The target was the FKBP-type peptidyl-prolyl isomerase domain of trigger factor from Mesomycoplasma hyopneumoniae. Its binding site combined strands, loops and a short helical stretch, with a cluster of aromatic side chains among polar and charged residues.

Target sequence: GDVINFNFKGFIDDEPFDGGEGENFDLRIGSNSFIAGFEEQLVGLEIKKEADIYVTFPENYQVHTYANKKARFRVKINKIKENQPA

Starting binder, an antibody Fv with heavy (HC) and light (LC) variable domains: VH: EVQLVQSGAEVKKPGESLKISCKGSGYIFSQSLTAWVRQMPGKGLEWMGMIILIDDDIRYSPSFQGQVTISADKSITTAYLQWSSLKASDTAMYYCARMGLVIRDALAYWGQGTLVTVSS VL: DIVMTQTPLSSPVTLGQPASISCRSSQSLVDDYGQRLLSWLQQRPGQPPRLLIYKGINRASGVPDRFSGSGAGTDFTLKISRVEAEDVGVYYCMQTLKTPYTFGGGTKVEIK

Predicted structure:
């Protein structure tokens, strides 16, 4: 899969939460590195345009307060990098 | 801007108490996960434990359980690492780091370190 | 406790040449959701550690493209495609699958 560089900010019940944001992070599509459903919603989004995506934290999440909570992430793709073998 | 600013270097004698601090800014401290990491002189990194403030949960490495106390004061956005009786073997650099919530293992923001020297 | 073994202990590299660092864990670092709970940290001389790679393969914010992570299960690799002078330092892998979280012993990268 391709590598996407993006910014994100997460909200639970329309309130930002700590550790839910990042800037200029790379994510390889297909890596299962974010909450289930997250990377699938990044596919097809327009570069450099804000969009909302929705995920649910897993029930065994290490921070009990957020387990099973629905989160909205405001994302913006900065750059799409093609898969580049060594 | 996320920042973690630690208290200054300490020179202590065995048996003395010590409390070092890590003041966070630029994030929602009351919901944060703060870890403490030891680096003995010339050695690698050791995870000591963490405080998960939104859950009121503190988790220690078994190697440090009963040896140190991790705590925080939300009103001044400060985490603490504390010894009741220092040993010479506690001589080390101590870092605090903020753990990410979404990126579970992201220790992306580190304090500058607090050097603690314990000698007779 | 999950034991993390890094090789080599020291990696002297000619400027502009690649470097490769291995991290092996005593048990799989893939969780029930398929996530790789392994990160790579860089510690330049006299500085605190810096996150390079999260979840085994993804670059953290501000990390140059010459750094890449790979691997799954128990075997993970950090590669620097063309070593620069600023890459001198000690590199650590870290697992966050189970407490206590544990680090590898470190790999010193230096210019020869």

Numbering is sequential along each chain and follows no antibody scheme. Binder residues carry the prefix HC or LC, and residues without a prefix belong to the target. In the starting model, HC CDR3 lay against Phe8, Phe17, Phe25, Phe34 and Phe73. HC CDR1 met Asp18, HC CDR2 met Val63 to Tyr66, and LC CDR2 ran along Glu23 to Ser33.

A script chose the mutations, applying each round to the best design so far. All structures, and all gains, losses and neutral effects, were computational estimates rather than measurements.

## Round 1: HC S32Y

HC Ser32, in CDR1, only grazed Asp18. Bearing S32Y, the binder was predicted to bind far less strongly than the starting design.

The tyrosine packed against Asp18 and Gly19 and hydrogen-bonded to their backbone, but HC Arg98 lost its salt bridge to Asp18 and HC Gln31 its hydrogen bond to Tyr66. The large ring probably displaced interactions worth more than those it added.

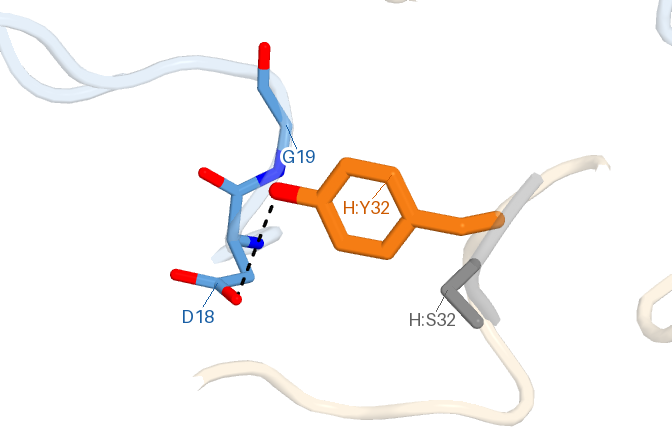
HC S32Y beside Asp18 and Gly19, with the old side chain gray, the new one orange and target residues blue. The close-ups each come from a single predicted structure, whose polar contacts are dashed; the text counts only contacts that most of the models share.

## Round 2: LC N58L

LC Asn58, in CDR2, touched Leu27 and hydrogen-bonded to Ser33 and the Arg28 backbone. With N58L, predicted affinity was roughly maintained, and the starting design was kept.

Leucine simply rested against Ser33. New contacts elsewhere, including a hydrogen bond from HC Asp105 to Tyr61, may have offset the lost polar bonds.

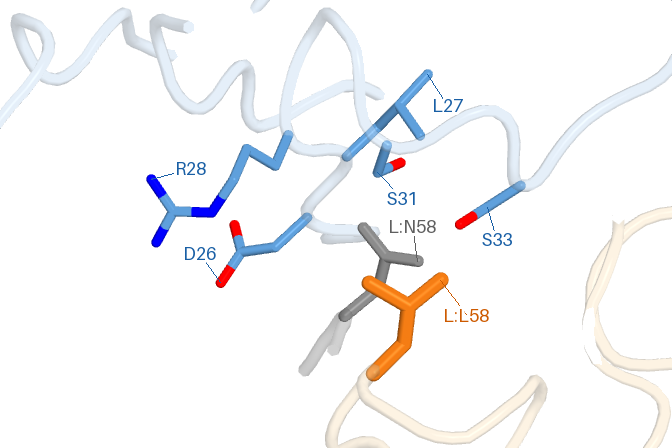
LC N58L with Leu27, Arg28 and Ser33.

## Round 3: HC I54L

HC Ile54, in CDR2, lay against the helical residues Thr65 and Tyr66. For the binder carrying I54L, modelled association was disfavored relative to the starting design.

Leucine reached Thr65 but not Tyr66. Since the two side chains are isomers, the position of the branch probably mattered more than hydrophobicity.

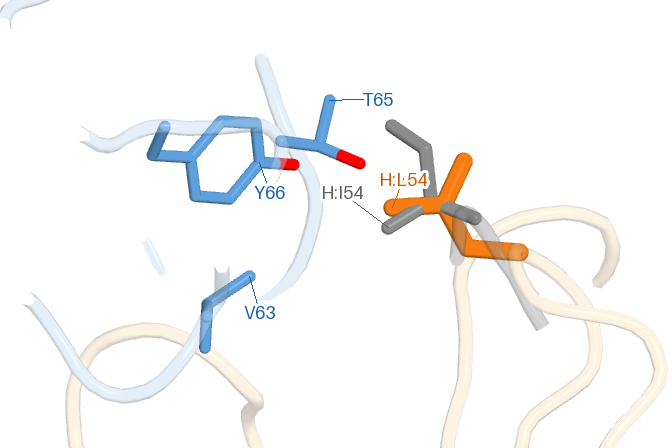
HC I54L with Val63, Thr65 and Tyr66.

## Round 4: HC M50W

HC Met50, in CDR2, made marginal contact with Gln62. M50W left the computed stability of the complex about unchanged and was not carried forward.

Tryptophan did pack against Gln62, but covering a flexible polar side chain apparently offered little.

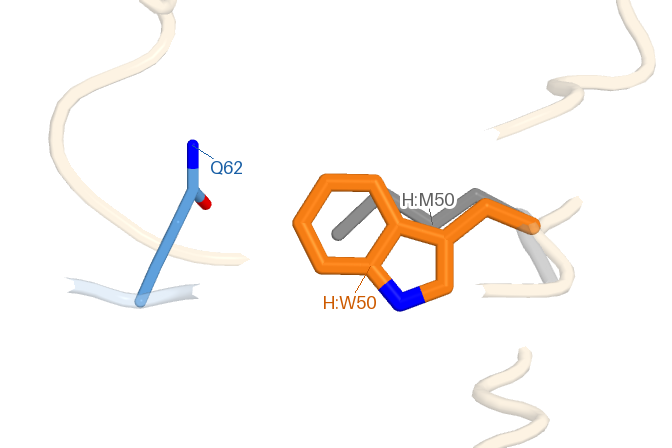
HC M50W beside Gln62.

## Round 5: HC R98S/R104P and LC Y54L/R59Y

HC Arg98 formed a salt bridge with Asp18, and HC Arg104 touched Gln62. LC Tyr54 lay against Phe25 and Phe34, LC Arg59 paired with the charge of Asp26, and both bonded to the Asp26 backbone. The predicted effect of the four mutations was strongly unfavorable for binding.

Neither new HC residue held a steady contact. LC Leu54 only brushed Ser33, and LC Tyr59 lay against Arg28. Losing the salt bridges and aromatic packing was a plausible cause, although no single mutation could be blamed.

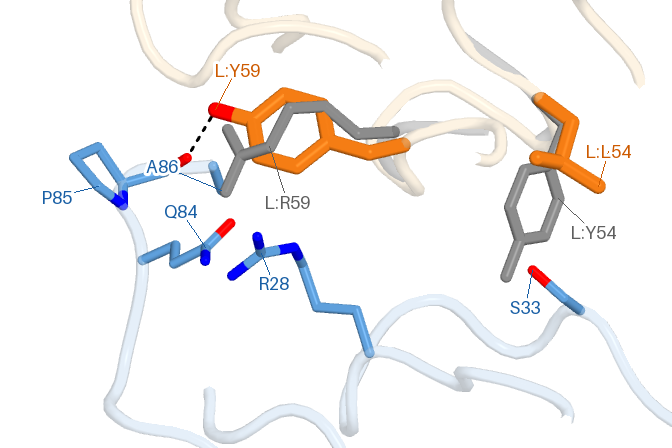
LC Y54L/R59Y with Arg28, Ser33 and Gln84 to Ala86, the old binder superimposed on the new pose.

## Round 6: HC L101V

HC Leu101, in CDR3, contacted Phe17, Gly19, Tyr61, Val63 and Tyr66, and its backbone bonded to Tyr61. Bearing L101V, the binder was predicted to bind more strongly and became the best design so far.

Valine kept the Tyr61 bond and the packing against Gly19, Tyr61 and Tyr66, and added a main-chain hydrogen bond with Gly19. LC CDR1 also gained bonds to Asn32 and Phe34. The shorter, β-branched side chain may have let the loop settle closer to the target backbone.

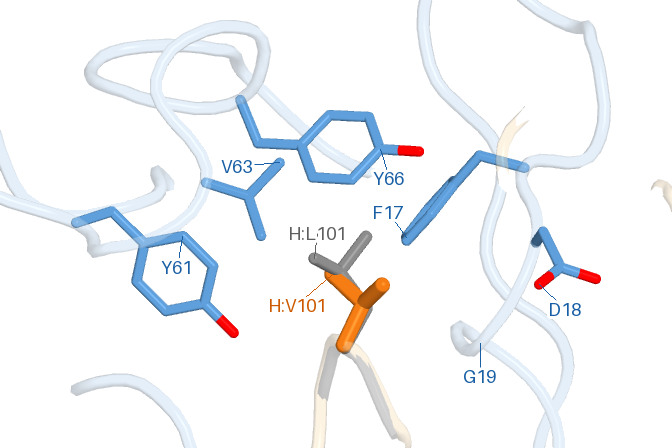
HC L101V with Phe17, Gly19, Tyr61, Val63 and Tyr66.

## Round 7: HC R104Y

HC Arg104, in CDR3, now both touched and hydrogen-bonded to Gln62. With R104Y, computed affinity stayed about level, so arginine was retained.

Tyrosine packed against Phe25 instead. HC Val102 gained contact with Gly19 and Phe57, while HC Val101 lost its backbone bonds to Gly19 and Tyr61, suggesting that gains and losses cancelled.

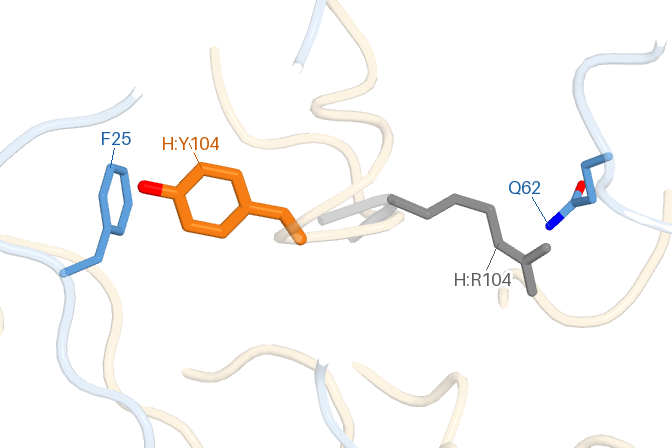
HC R104Y with Phe25 and Gln62.

## Round 8: HC I54T/V101W/V102M and LC Y33M

HC Ile54 contacted Thr65, and LC Tyr33 contacted Asn32, Pro58 and Asn60. HC Val101 and HC Val102 both bonded to the Gly19 backbone amid the aromatic cluster. For the binder carrying all four mutations, modelled association was heavily disfavored relative to the best design so far.

HC Trp101 scarcely reached Gly19, whereas HC Met102 kept its bond and packed against Phe34, Ile35, Phe57 and Phe73. HC Thr54 lost packing with Thr65, and LC Met33 lost Asn60. A poor fit of tryptophan may have contributed, but this round did not isolate it.

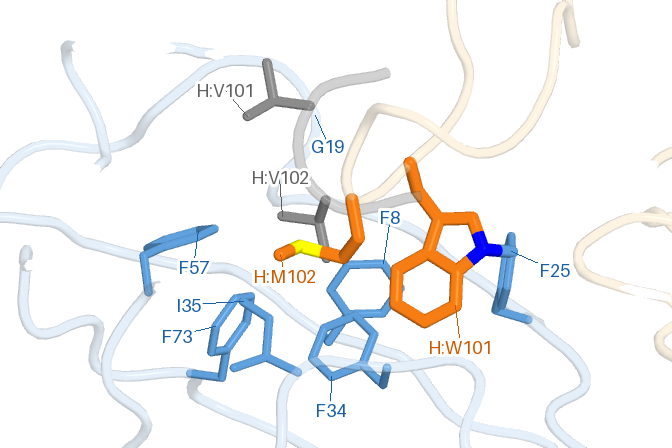
HC V101W/V102M with Gly19, Phe34, Ile35, Phe57 and Phe73.

## Round 9: HC R104F

HC Arg104, still bonded to Gln62, was replaced by phenylalanine. R104F was predicted to stabilize the complex and was carried forward alongside HC L101V.

The ring packed against Gln62 and Val63. HC Ile103 regained Phe8, and the LC Thr96 backbone bonded to Gln62. Aromaticity alone could not explain the gain, because tyrosine had been neutral; its hydroxyl may have disfavored this placement.

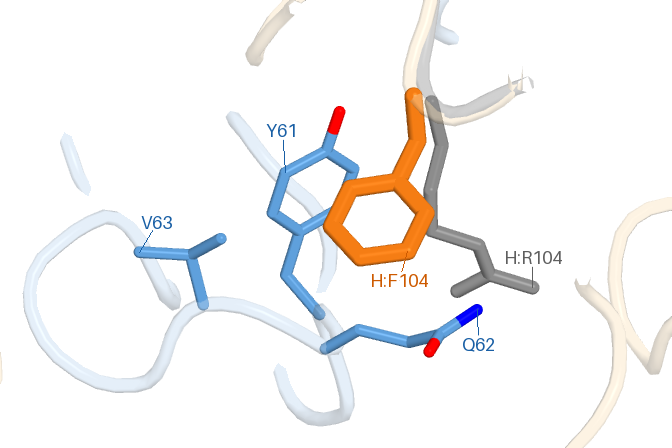
HC R104F with Tyr61, Gln62 and Val63.

## Round 10: HC V101W/V102N and LC K55Q/I57L

HC Val101 lay against Gly19, Phe57 and Tyr66, and HC Val102 against Phe8, Phe17, Gly20, Phe34 and Phe73. LC Lys55 engaged Ser33, and LC Ile57 touched Arg28 and Ser31. The computed effect of the set was highly unfavorable for binding.

HC Trp101 shifted to Val63, HC Asn102 left Phe8, Phe34 and Phe73, and neither retained the main-chain bond with Gly19. LC Gln55 preserved the Ser33 contacts, while LC Leu57 lost Arg28. Added bulk and polarity in the aromatic cluster were likely causes, though their effects were not separated.

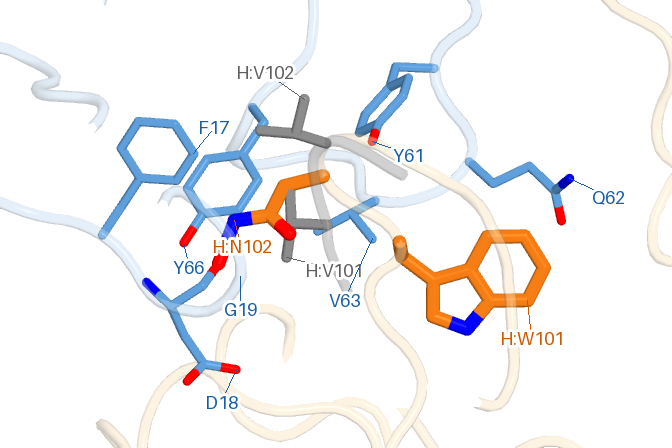
HC V101W/V102N with Phe17 to Gly19, Tyr61, Val63 and Tyr66.

## Round 11: LC S61Y

LC Ser61, in CDR2, bonded to the Glu23 backbone and touched Asn24 and Phe25. Bearing S61Y, the binder was expected to bind less strongly than the best design so far.

Tyrosine retained only Asn24, and LC Tyr54 lost contact with Phe34. A small hydroxyl side chain seemed better suited to approaching this strand's backbone.

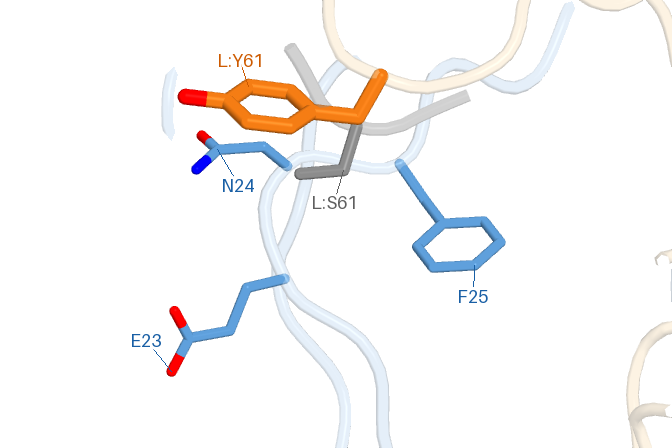
LC S61Y with Glu23, Asn24 and Phe25.

## Round 12: HC V101L/I103F and LC L37N/Y54M

HC Val101 bonded to Gly19 and Tyr61, and HC Ile103 touched Phe8, Phe25 and Phe34. LC Leu37 grazed Gln62, while the framework residue LC Tyr54 engaged Phe25, Asp26 and Phe34. With these mutations, predicted affinity worsened.

HC Phe103 kept the same partners, but restoring HC Leu101 removed its Gly19 bond, consistent with round 6. LC Met54 kept only Phe25, and LC Asn37 had no lasting contact. The losses at HC 101 and LC 54 may both have contributed.

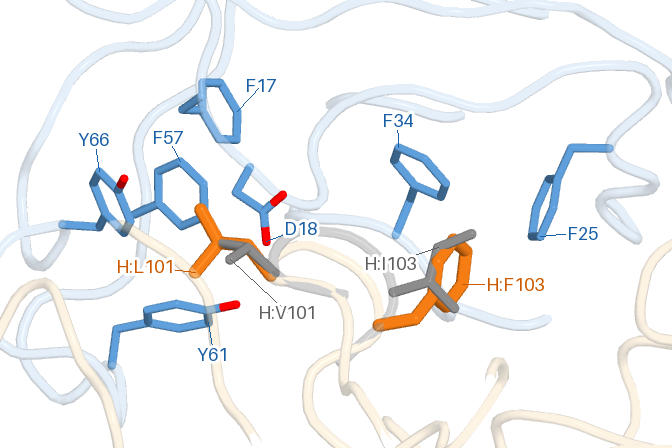
HC V101L/I103F with Phe17, Phe25, Phe34, Tyr61 and Tyr66.

## Round 13: HC Q31D

HC Gln31, in CDR1, hydrogen-bonded to the Asp18 backbone. For the binder carrying Q31D, computed association was disfavored relative to the best design so far.

Aspartate lost that bond and only skimmed Asp18 and Tyr66. Its shorter reach, lack of a side-chain donor and negative charge near Asp18 probably all counted against it.

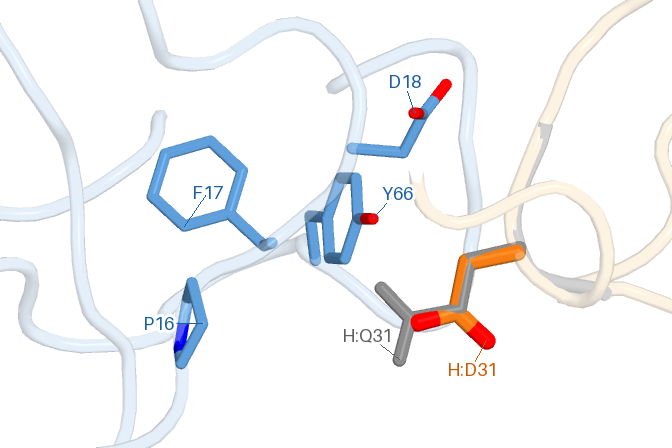
HC Q31D with Pro16, Phe17, Asp18 and Tyr66.

## Round 14: HC I28L/G100A and LC R36L/Y54R

HC Ile28 contacted Phe17 and Asp18, and HC Gly100 lightly touched Gly19. LC Arg36 bonded to the Ser31 backbone, and LC Tyr54 engaged Phe25, Asp26 and Phe34. The modelled effect of the combination was very unfavorable for binding.

HC Leu28 preserved its contacts, but HC Ala100 and LC Leu36 made no stable ones, and LC Arg54 kept only Phe25. HC Val101 also lost its hold on Gly19. The missing hydrogen bonds and a charge beside the aromatic cluster offered possible explanations, neither tested alone.

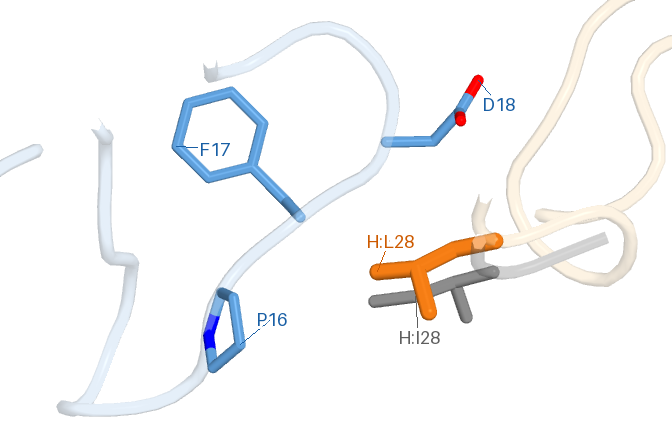
HC I28L with Pro16, Phe17 and Asp18.

## Round 15: LC A60T

LC Ala60, in CDR2, made glancing contact with Asn24 and Phe25. A60T was predicted to destabilize the complex.

Threonine held no steady contact, so local interactions did not explain the result. HC Val101 lost its Gly19 bond, which hinted at an indirect effect.

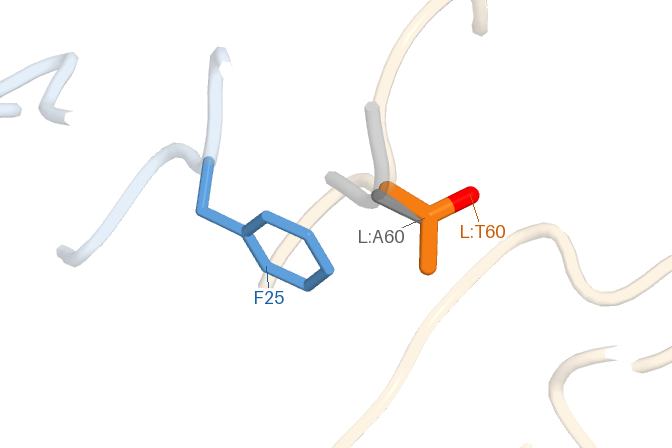
LC A60T beside Phe25.

## Round 16: HC S30T/D55E/G100L/D105G

HC Asp55, in CDR2, touched Val63 and His64 and bonded to the His64 and Thr65 backbone and the Thr65 side chain. HC Gly100 grazed Gly19, while HC Ser30 and HC Asp105 had no steady contact. Bearing these four mutations, the binder was predicted to bind more strongly and became the best design so far.

HC Glu55 preserved the hydrogen bonds and added packing against Thr65, and HC Leu100 reached Gly19 and Phe25. HC Thr30 and HC Gly105 stayed out of steady contact. The added packing was a plausible source of the gain, but no individual mutation could be credited.

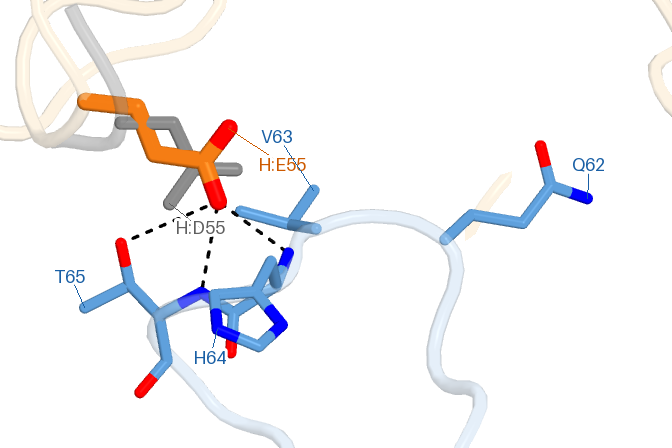
HC D55E with Gln62, Val63, His64 and Thr65.

## Round 17: HC V101W

HC Val101 now lay against Phe17, Gly19, Val63 and Tyr66, with backbone bonds to Gly19 and Tyr61. With V101W alone, predicted affinity worsened, and valine was retained.

Tryptophan kept the Tyr61 bond and engaged Gln62 and Val63, but gave up Phe17, Gly19 and Tyr66. It was probably too large to let this position pair with the Gly19 backbone, in line with rounds 8 and 10.

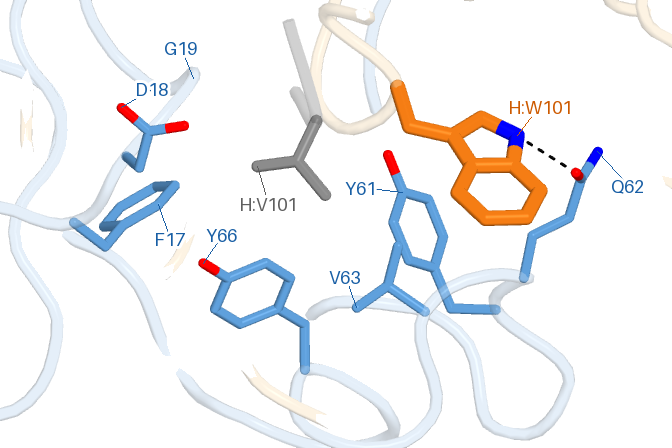
HC V101W with Phe17, Gly19, Tyr61, Gln62, Val63 and Tyr66.

## Final design and what the predictions favored

The best design overall came from round 16 and carried HC S30T/D55E/G100L/L101V/R104F/D105G with an unchanged LC. It was predicted to bind far better than the start, and its interface was modelled with confidence.

Final sequence: VH: EVQLVQSGAEVKKPGESLKISCKGSGYIFTQSLTAWVRQMPGKGLEWMGMIILIEDDIRYSPSFQGQVTISADKSITTAYLQWSSLKASDTAMYYCARMLVVIFGALAYWGQGTLVTVSS VL: DIVMTQTPLSSPVTLGQPASISCRSSQSLVDDYGQRLLSWLQQRPGQPPRLLIYKGINRASGVPDRFSGSGAGTDFTLKISRVEAEDVGVYYCMQTLKTPYTFGGGTKVEIK

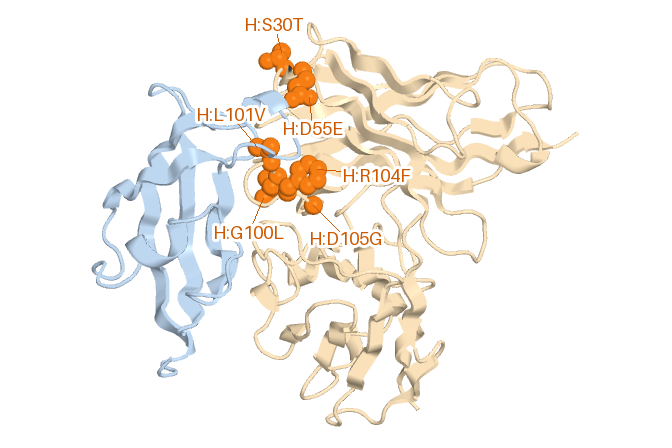
The final complex, with the target pale blue, the binder pale orange and side chains that differ from the start as orange spheres.

The predictions favored a hydrophobic HC CDR3 that covered the aromatic cluster while pairing with the Gly19 backbone. The clearest evidence supported compact valine at HC 101 and phenylalanine at HC 104, against Gln62 and Val63. HC Leu100, HC Val102 and HC Ile103 completed this surface, although those positions were varied only in combinations.

Around that core, the favored design held Asp18 with HC Gln31 and HC Arg98, and the helix with β-branched HC Ile54 and an acidic side chain at HC 55. Aromatic LC Tyr54, basic LC Arg59 and small, polar LC Ser61 engaged the strand from Glu23 to Asp26.

The predictions disfavored added bulk at HC 32, HC 101, LC 60 and LC 61, leucine at HC 54 and aspartate at HC 31. Every combination that replaced LC Tyr54 also fared worse. Overall, they favored extra packing that left the Gly19 backbone pairing and the salt bridges to Asp18 and Asp26 intact.